Side-chain changes in a nanobody designed against CsoR

The target is CsoR, a bacterial copper-sensing transcriptional repressor.

Target sequence: MPDDDHPHVAIVRRLKRAGGHLETIVEMIEKGRPCAQIAQQLQAVESAIESAKKALIHDHIGHSLEETLKASGPKGRAVLRDFRLVAKYL

Starting nanobody (VHH) sequence: EVQLVESGGGLVQPGGSLTLSCAASEFDLEWEYVAWYRQAPGKKRELVAGIKKDGSTDYMDSVKGRFTISRDNAKNSVYLQMNSLRAEDTAVYYCATISAFGDDFNPGNVYLWGQGTLVTVSS

Predicted structure:
Amino acid sequence: MPDDDHPHVAIVRRLKRAGGHLETIVEMIEKGRPCAQIAQQLQAVESAIESAKKALIHDHIGHSLEETLKASGPKGRAVLRDFRLVAKYL
Amino acid sequence: EVQLVESGGGLVQPGGSLTLSCAASEFDLEWEYVAWYRQAPGKKRELVAGIKKDGSTDYMDSVKGRFTISRDNAKNSVYLQMNSLRAEDTAVYYCATISAFGDDFNPGNVYLWGQGTLVTVSS
Repeated sequence: MPDDDHPHVAIVRRLKRAGGHLETIVEMIEKGRPCAQIAQQLQAVESAIESAKKALIHDHIGHSLEETLKASGPKGRAVLRDFRLVAKYL
Repeated sequence: EVQLVESGGGLVQPGGSLTLSCAASEFDLEWEYVAWYRQAPGKKRELVAGIKKDGSTDYMDSVKGRFTISRDNAKNSVYLQMNSLRAEDTAVYYCATISAFGDDFNPGNVYLWGQGTLVTVSS
């Protein structure tokens, strides 16, 4: 059974978790924790943000392809143009 | 200070109940995947129960039907209701949050541990 893990809901959830994790990292820096530990935690937050970004773009690409298959003429060309603009962030 | 503070541990007889609480300070638990782990002397730290933002939960088999994890966002807290306690439940219980990149409650995904609260089940 599908739950509330619609792609945008999952993306927002990941970004919110990244925010909380980042707040902890800020305190680690303020308390002078070892640089290697801070760097490891920062890399995890970076990976989470990148994962969310890729999920957002992947979802947009899926919708753009569906619209292109349904559309013709200027509307179809506009959808393809938008797809190309978004793809550069992959 | 950004931290998790556990409370509610103590001595209880077999068949008894305890409620553990985990309060976060200086950050919100609302969006976090939060879990309880436990460690008995000489044993590995093991997952007890976890809760995600959407309310979905995961429990170790031996505690299913006896333990319930819940979240109260208004109090910025997560709880573990422990019923029908057994001697094997004796351990230090830790509240923890899961790395933003982590999707499961593997202890390797924990980024913040509480200090722990001792639960002793004995007659």

The site lies on the target's helices. It includes a basic cluster (Arg13, Arg14, Lys16 and Arg17), several small residues (Ala18, Gly20, Ala44, Ser47 and Ala48), and the polar or charged His21, Thr24, Glu27, Lys31 and Gln41. Residues are numbered sequentially along each chain, without an antibody numbering scheme.

All structures and outcomes here are computed predictions, untested by experiment. Each variant is made from, and compared with, the working design: the best nanobody so far, which at first is the starting sequence.

1. Tyr33Gly in CDR1, with Ser99Thr and Ala100Leu in CDR3, gives a poorer predicted binder. The changes strip an aromatic ring from one binding loop and add branched side chains to another. Neither this variant nor the starting design is placed reliably on the target, so contacts cannot explain the difference.

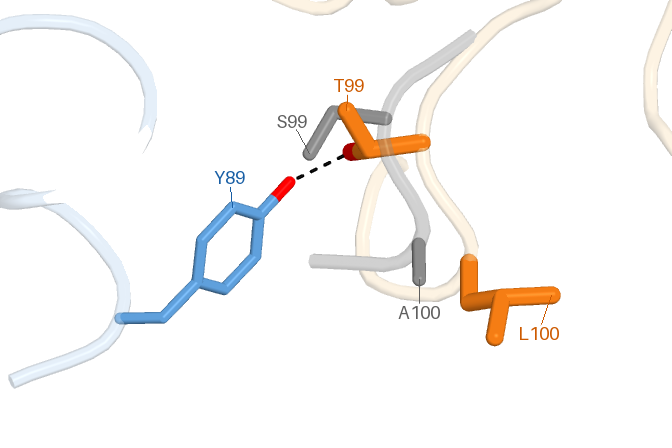
Ala100Leu and Ser99Thr near target Tyr89, with the earlier binder overlaid on the variant's pose, old side chains in gray, new ones in orange and target residues in blue. Here and below, any dashes link polar atoms that lie close in one sampled model; the description keeps to bonds found in a majority of the models.

2. Phe101Asp and Gly102Gln, neighbors in CDR3, are together computed to be unfavorable. A hydrophobic ring becomes a short acid, and a flexible glycine gains a polar side chain. The binding orientation remains uncertain, and the starting design is kept.

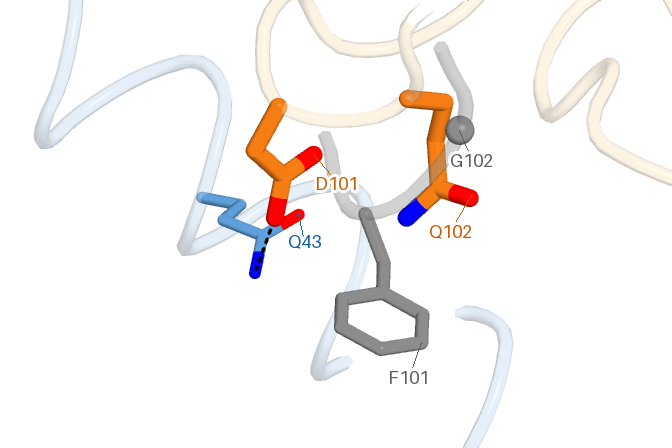
Phe101Asp and Gly102Gln near target Gln43, with the earlier binder overlaid on the variant's pose.

3. With Ala100Asp and Tyr111Met, both in CDR3, the nanobody is predicted to bind worse. One change introduces a charge, and the other trades an aromatic ring for a flexible chain. Without a dependable model of the complex, the loss cannot be traced to either.

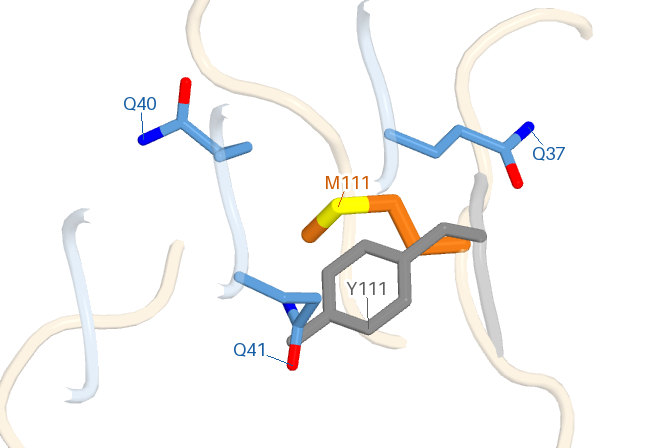
Tyr111Met near target Gln37, Gln40 and Gln41, with the earlier binder overlaid on the variant's pose.

4. The CDR3 changes Phe101Ile, Gly102Ser and Tyr111Ala make a poorer predicted binder. Removing two aromatic rings may leave the loop less surface to bury, although the modelled interface is too uncertain to confirm this.

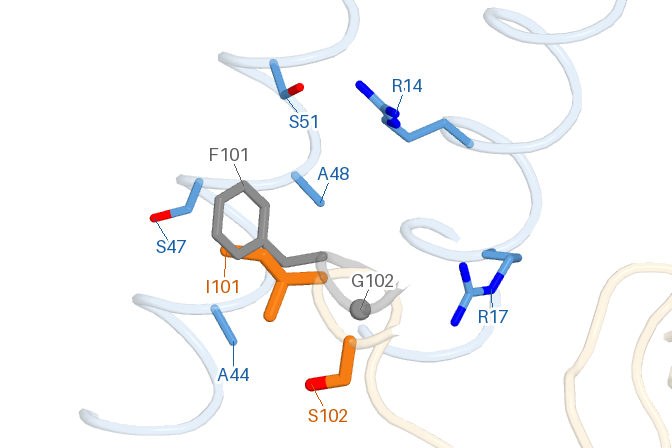
Phe101Ile and Gly102Ser with target Arg14, Arg17, Ala44, Ser47 and Ala48.

5. Pairing Phe27Asn in CDR1 with Ala100Trp in CDR3 is computed to be unfavorable. The first loop loses a hydrophobic ring, while the third gains the bulkiest side chain in place of a methyl group. No clear binding mode emerges to explain the result.

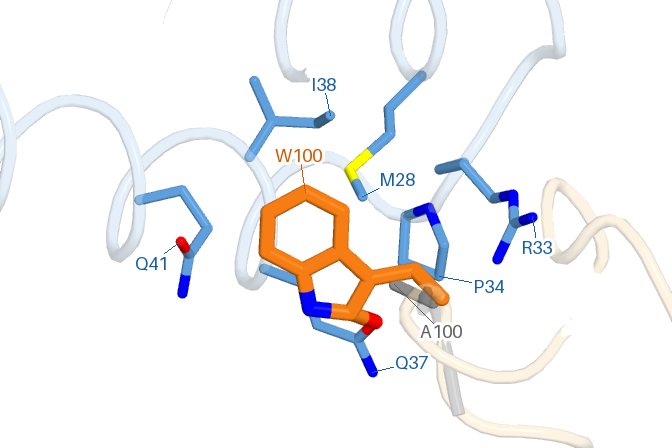
Ala100Trp near target Met28, Pro34, Gln37 and Ile38, with the earlier binder overlaid on the variant's pose.

6. A variant carrying Ala100Leu and Tyr111Phe is predicted to bind worse. Both changes make CDR3 more hydrophobic, one by adding carbon atoms and the other by removing a hydroxyl. Added hydrophobicity at these positions seems insufficient to settle the nanobody on the target.

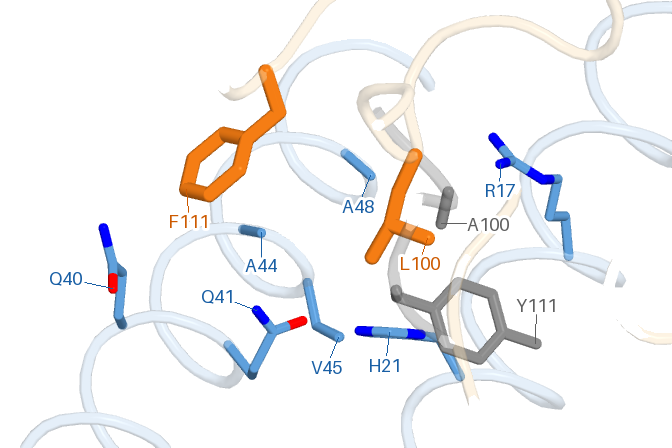
Ala100Leu and Tyr111Phe with target Arg17, His21, Gln41, Ala44 and Val45.

7. Ala100Tyr and Phe101Arg, in CDR3, yield a poorer predicted binder. An added arginine could be repelled by the target's basic cluster, but this is an inference from charge alone, since the loop's position is unresolved.

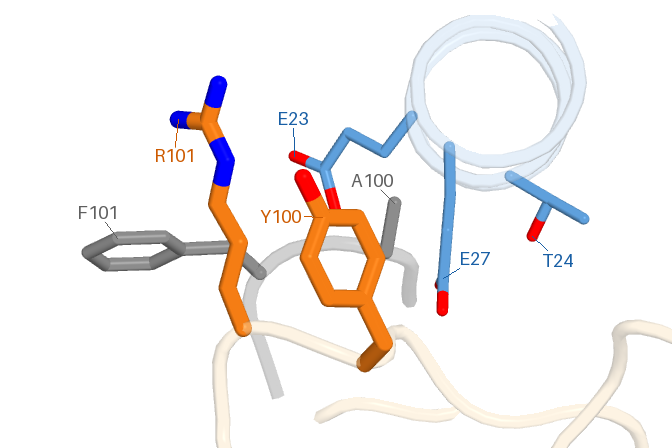
Ala100Tyr and Phe101Arg near target Glu23, Thr24 and Glu27, with the earlier binder overlaid on the variant's pose.

8. Glu32Asp in CDR1, combined with Ser99His and Tyr111Leu in CDR3, is computed to be unfavorable. An acid is shortened, a small hydroxyl side chain becomes a ring, and an aromatic residue becomes aliphatic. There are no trustworthy contacts from which to argue a cause.

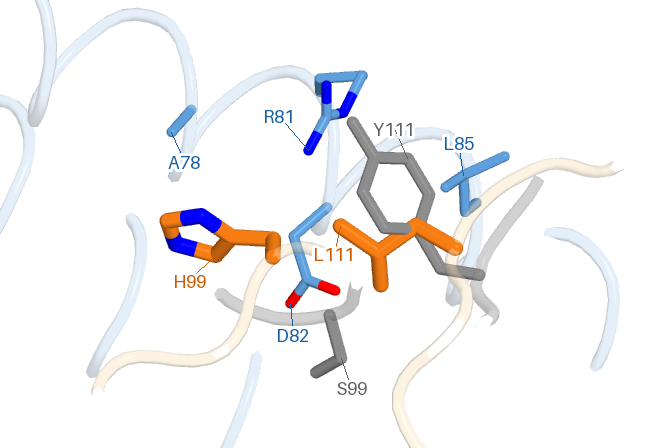
Tyr111Leu and Ser99His near target Ala78, Arg81, Asp82 and Leu85, with the earlier binder overlaid on the variant's pose.

9. After Tyr33Glu in CDR1 and Phe101Val and Gly102Glu in CDR3, the nanobody is predicted to bind worse. Two new acids might be expected to suit a basic site, yet the docking stays ambiguous, suggesting that negative charge alone is not enough. The starting sequence remains the working design.

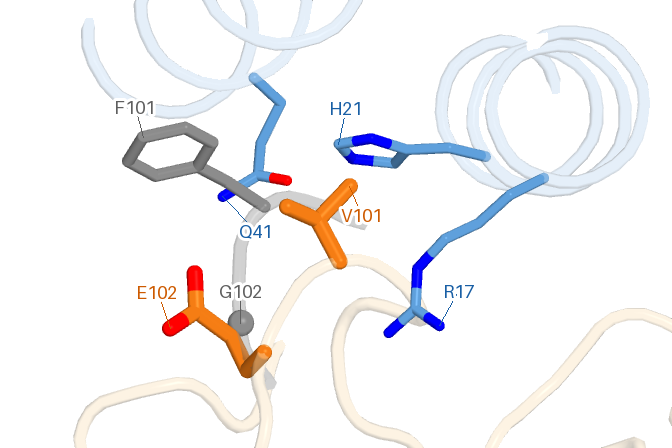
Phe101Val and Gly102Glu near target Arg17, His21 and Gln41, with the earlier binder overlaid on the variant's pose.

10. Trp31Tyr in CDR1 and Lys53Asp in CDR2 give a better predicted binder. The nanobody now takes a well-defined position, in which its Tyr31 lies against target Lys16 and hydrogen-bonds to it, and its Asp53 forms a salt bridge with target Arg13. The charge reversal offers a plausible explanation, because a lysine in the same place would face a like charge. The two changes are not tested separately, however, and both enter the working design.

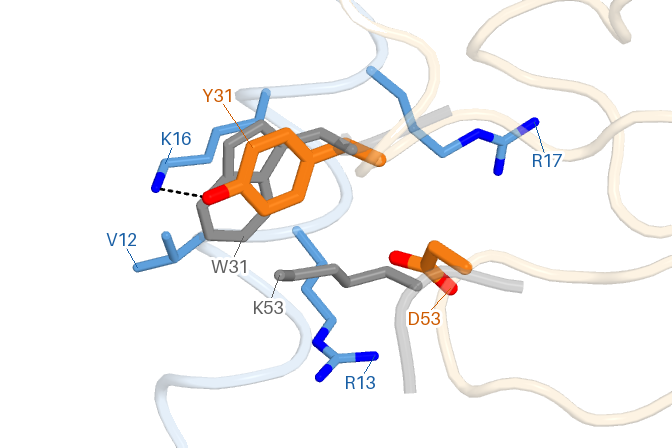
Trp31Tyr and Lys53Asp with target Val12, Arg13, Lys16 and Arg17.

11. With Phe27Lys and the reversion Tyr31Trp in CDR1, plus Phe101Asp in CDR3, the nanobody is predicted to bind far better. Binder Phe27 has no persistent contact, whereas Lys27 hydrogen-bonds to target Thr24 and the backbone of target Gly20. Binder Trp31 still rests on target Lys16, though without the tyrosine's hydrogen bond. At position 101, phenylalanine lies against target Ser47 and Ala48 and makes a backbone hydrogen bond to Arg14; aspartate loses that bond and sits against target Ala44 and Ala48. Elsewhere, binder Asp54 gains a salt bridge with target Arg13, and binder Glu1 is no longer close to the like charge of target Glu27. Better polar pairing across the site probably contributes, but no single change can be credited. All three are carried forward.

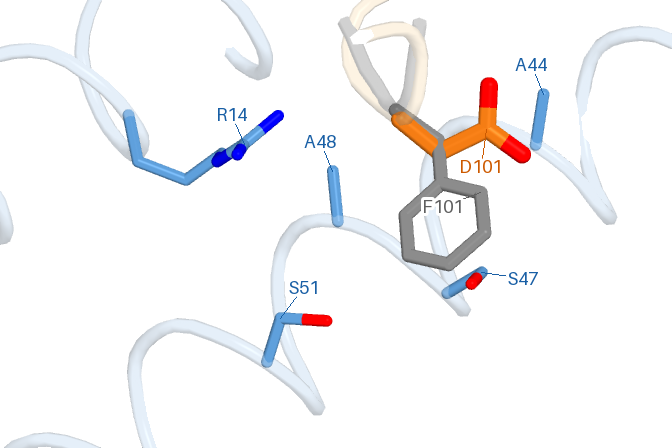
Phe101Asp with target Arg14, Ala44, Ser47, Ala48 and Ser51.

12. Glu32Asp in CDR1, with Ser99Ile and Tyr111Asn in CDR3, is computed to be strongly unfavorable. Binder Ile99 keeps the backbone hydrogen bond to target Arg17 and adds packing against His21 and Ala44. Binder Asn111 still meets target His21 but lacks the tyrosine's reach to Thr24. Binder Glu32 grazes target Arg17, Gly20 and His21, and the shorter aspartate grazes only Arg17. Binder Ala100 shifts its packing from target Arg17 to Val45 and gains a backbone hydrogen bond to Arg17, while both CDR2 aspartates lose their salt bridges with target Arg13. The new local contacts may therefore come at the cost of charge pairing in another loop. The working design remains variant 11.

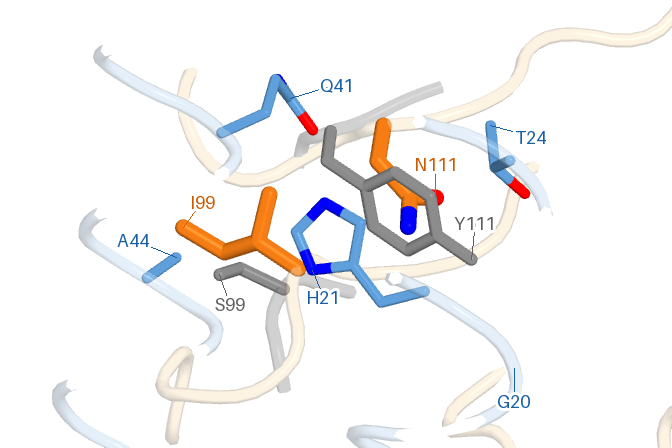
Ser99Ile and Tyr111Asn with target Gly20, His21, Thr24, Gln41 and Ala44.

13. Trp31Glu in CDR1, together with Ser99Asp and Tyr111Gln in CDR3, makes a much poorer predicted binder. In the working design, Trp31 covers target Lys16, Tyr111 covers target His21 and Thr24, and the backbone of Ser99 bonds to target Arg17. The variant has no reliable placement. A reasonable inference is that its new polar groups cannot replace the broad packing surfaces of two aromatic residues, even beside basic partners.

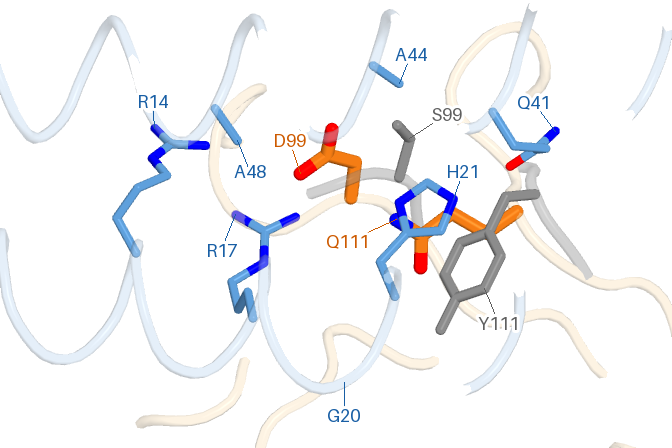
Tyr111Gln and Ser99Asp near target Arg14, Arg17, Gly20 and His21, with the variant overlaid on the earlier design's pose.

14. A nanobody with the CDR3 changes Asp101Val, Asp103Glu and Tyr111Gln is predicted to bind far worse. Its orientation becomes uncertain, so only the old contacts offer clues. Valine removes a charge from the residue beside target Ala44 and Ala48, glutamate lengthens the acid that pairs with target Arg14, and glutamine again removes the ring over target His21 and Thr24. Any of these could contribute, and none is kept.

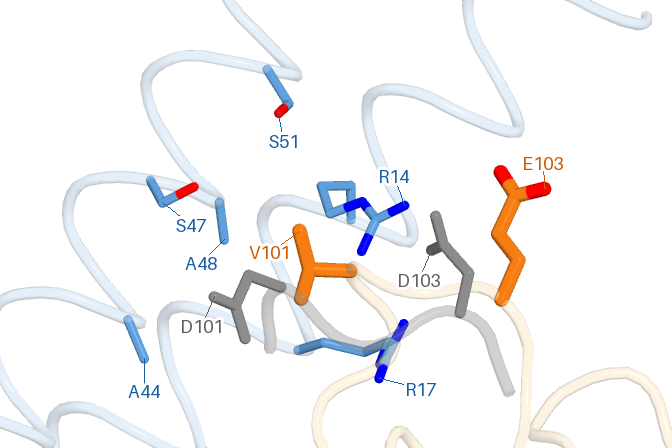
Asp101Val and Asp103Glu near target Arg14, Arg17, Ala44 and Ala48, with the variant overlaid on the earlier design's pose.

15. Glu26His in CDR1 and Gly102Gln in CDR3 are together computed to be favorable. Binder Glu26 lies near target Glu27, acid beside acid, whereas His26 makes no lasting contact. Binder Gln102 preserves the glycine's backbone hydrogen bond to target Arg17, and the neighboring binder Asp103 gains a salt bridge with that arginine. The benefit may come from relieved repulsion, the added salt bridge, or both. The two changes join the working design.

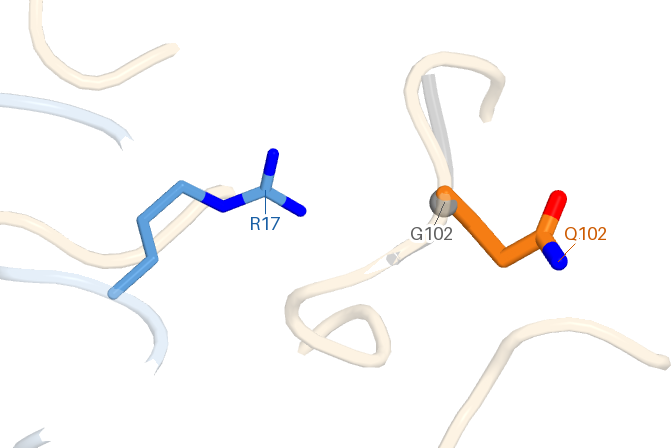
Gly102Gln with target Arg17.

16. Combining Glu32Asn in CDR1 with Ala100Tyr in CDR3 gives a much poorer predicted binder. In the working design, Glu32 only brushes the target. Binder Ala100, by contrast, nestles among target Arg17, Ala18 and His21, and its backbone hydrogen-bonds to target Arg14 and His21. A tyrosine probably cannot fit without displacing the loop, though the variant offers no dependable structure in which to check this.

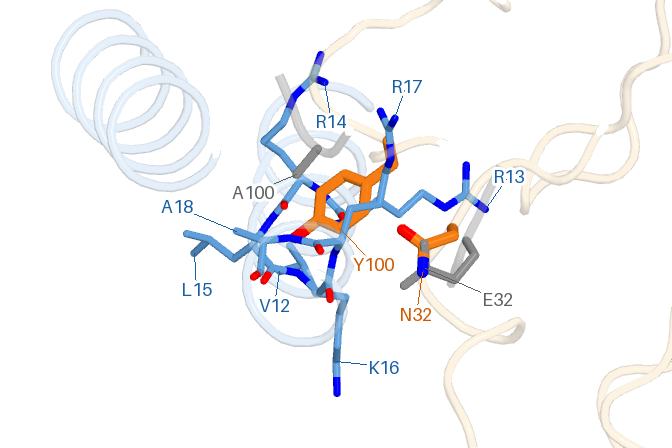
Ala100Tyr and Glu32Asn near target Arg13, Arg14, Lys16, Arg17 and Ala18, with the variant overlaid on the earlier design's pose.

17. With Asp54Glu in CDR2 and Ala100Tyr in CDR3, the nanobody is predicted to bind far worse. The defined binding mode is lost again. Lengthening binder Asp54 could disturb its salt bridge with target Arg13, but the tyrosine shared with variant 16 makes crowding at position 100 the simpler inference. Neither change is kept.

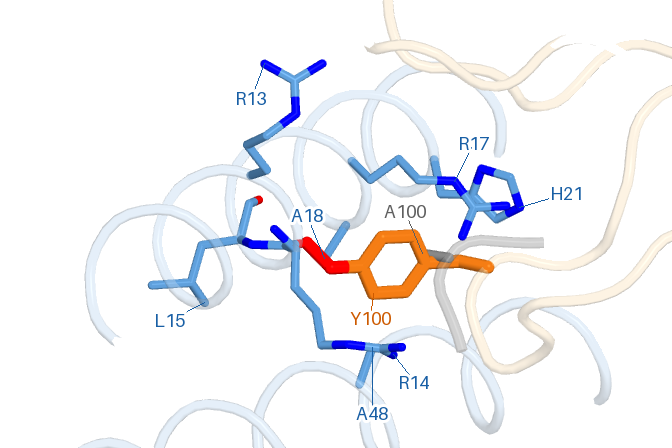
Ala100Tyr with target Arg14, Arg17, Ala18, His21 and Ala48.

18. Tyr33Leu in CDR1 and Ala100Thr in CDR3 are together computed to be strongly unfavorable. Binder Leu33 lies against target Arg17, as the tyrosine does. Binder Thr100 retains the alanine's contacts, reaches target Val45 and Ala48, and adds a hydrogen bond to the backbone of target Ala18. Yet binder Asp54 loses its salt bridge with target Arg13, and binder Asp101 loses contact with target Ala48. Either the larger residue at 100 or the missing ring at 33 may shift the fit, so that more contacts at one position accompany a poorer interface overall. The working design is unchanged.

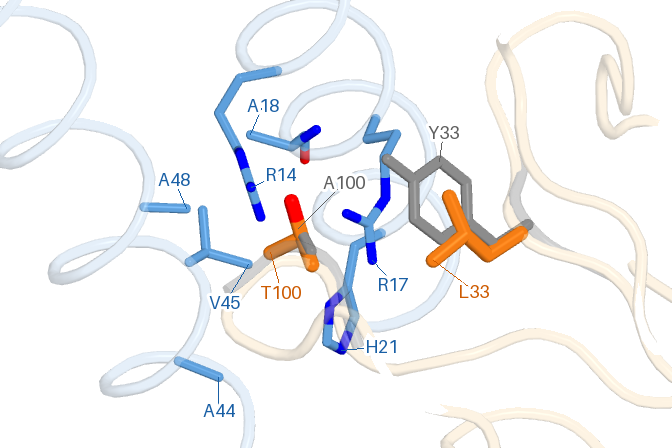
Ala100Thr and Tyr33Leu with target Arg17, Ala18, His21, Val45 and Ala48.

The best design overall is variant 15: EVQLVESGGGLVQPGGSLTLSCAASHKDLEWEYVAWYRQAPGKKRELVAGIKDDGSTDYMDSVKGRFTISRDNAKNSVYLQMNSLRAEDTAVYYCATISADQDDFNPGNVYLWGQGTLVTVSS

It differs from the start by Glu26His, Phe27Lys, Lys53Asp, Phe101Asp and Gly102Gln. It is predicted to bind far better than the start, and its interface is modelled with confidence. Two of its changes, Phe101Asp and Gly102Gln, are the pair computed to be unfavorable in variant 2, which suggests that their effect depends on the rest of the interface.

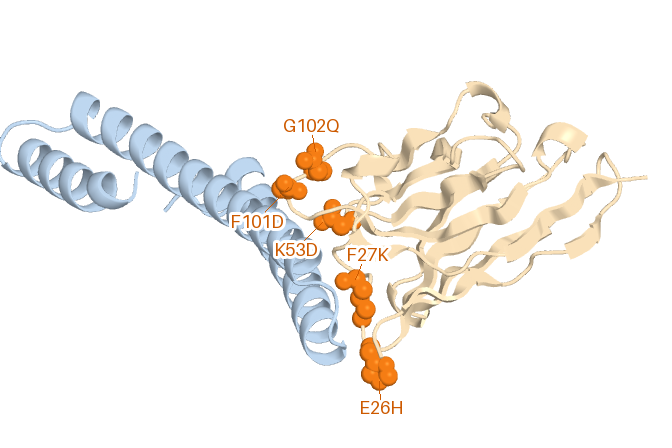
The whole final complex, with the target in pale blue, the binder in pale orange and the side chains that differ from the start as orange spheres.

Against this target, the predictions favor short acids placed where they can pair with the arginines: binder Asp53 and Asp54 with target Arg13, and binder Asp103 with target Arg14 and Arg17. They also favor keeping aromatic side chains for packing, with binder Trp31 on target Arg13 and Lys16, Tyr33 on target Arg17, and Tyr111 on target His21 and Thr24. Toward the other end of the site, they favor a long hydrogen-bond donor, binder Lys27, reaching target Gly20 and Thr24. A nonacidic residue seems to suit binder position 26, near target Glu27, which the nanobody's framework Val2 also contacts.

At the center, the favored CDR3 lies close enough to bond through its backbone, from Ser99 and Gln102 to target Arg17 and from Ala100 to target Arg14 and His21, while its Asp101 rests on target Ala44, Ser47 and Ala48. This close approach appears to call for small side chains at 99 and 100. Every variant that enlarges either one, or replaces binder Tyr111, is a poorer predicted binder, although each carries other changes too. The predictions thus argue against adding bulk at that center, trading away the aromatic contacts, or gaining local packing at the expense of the salt bridges to target Arg13.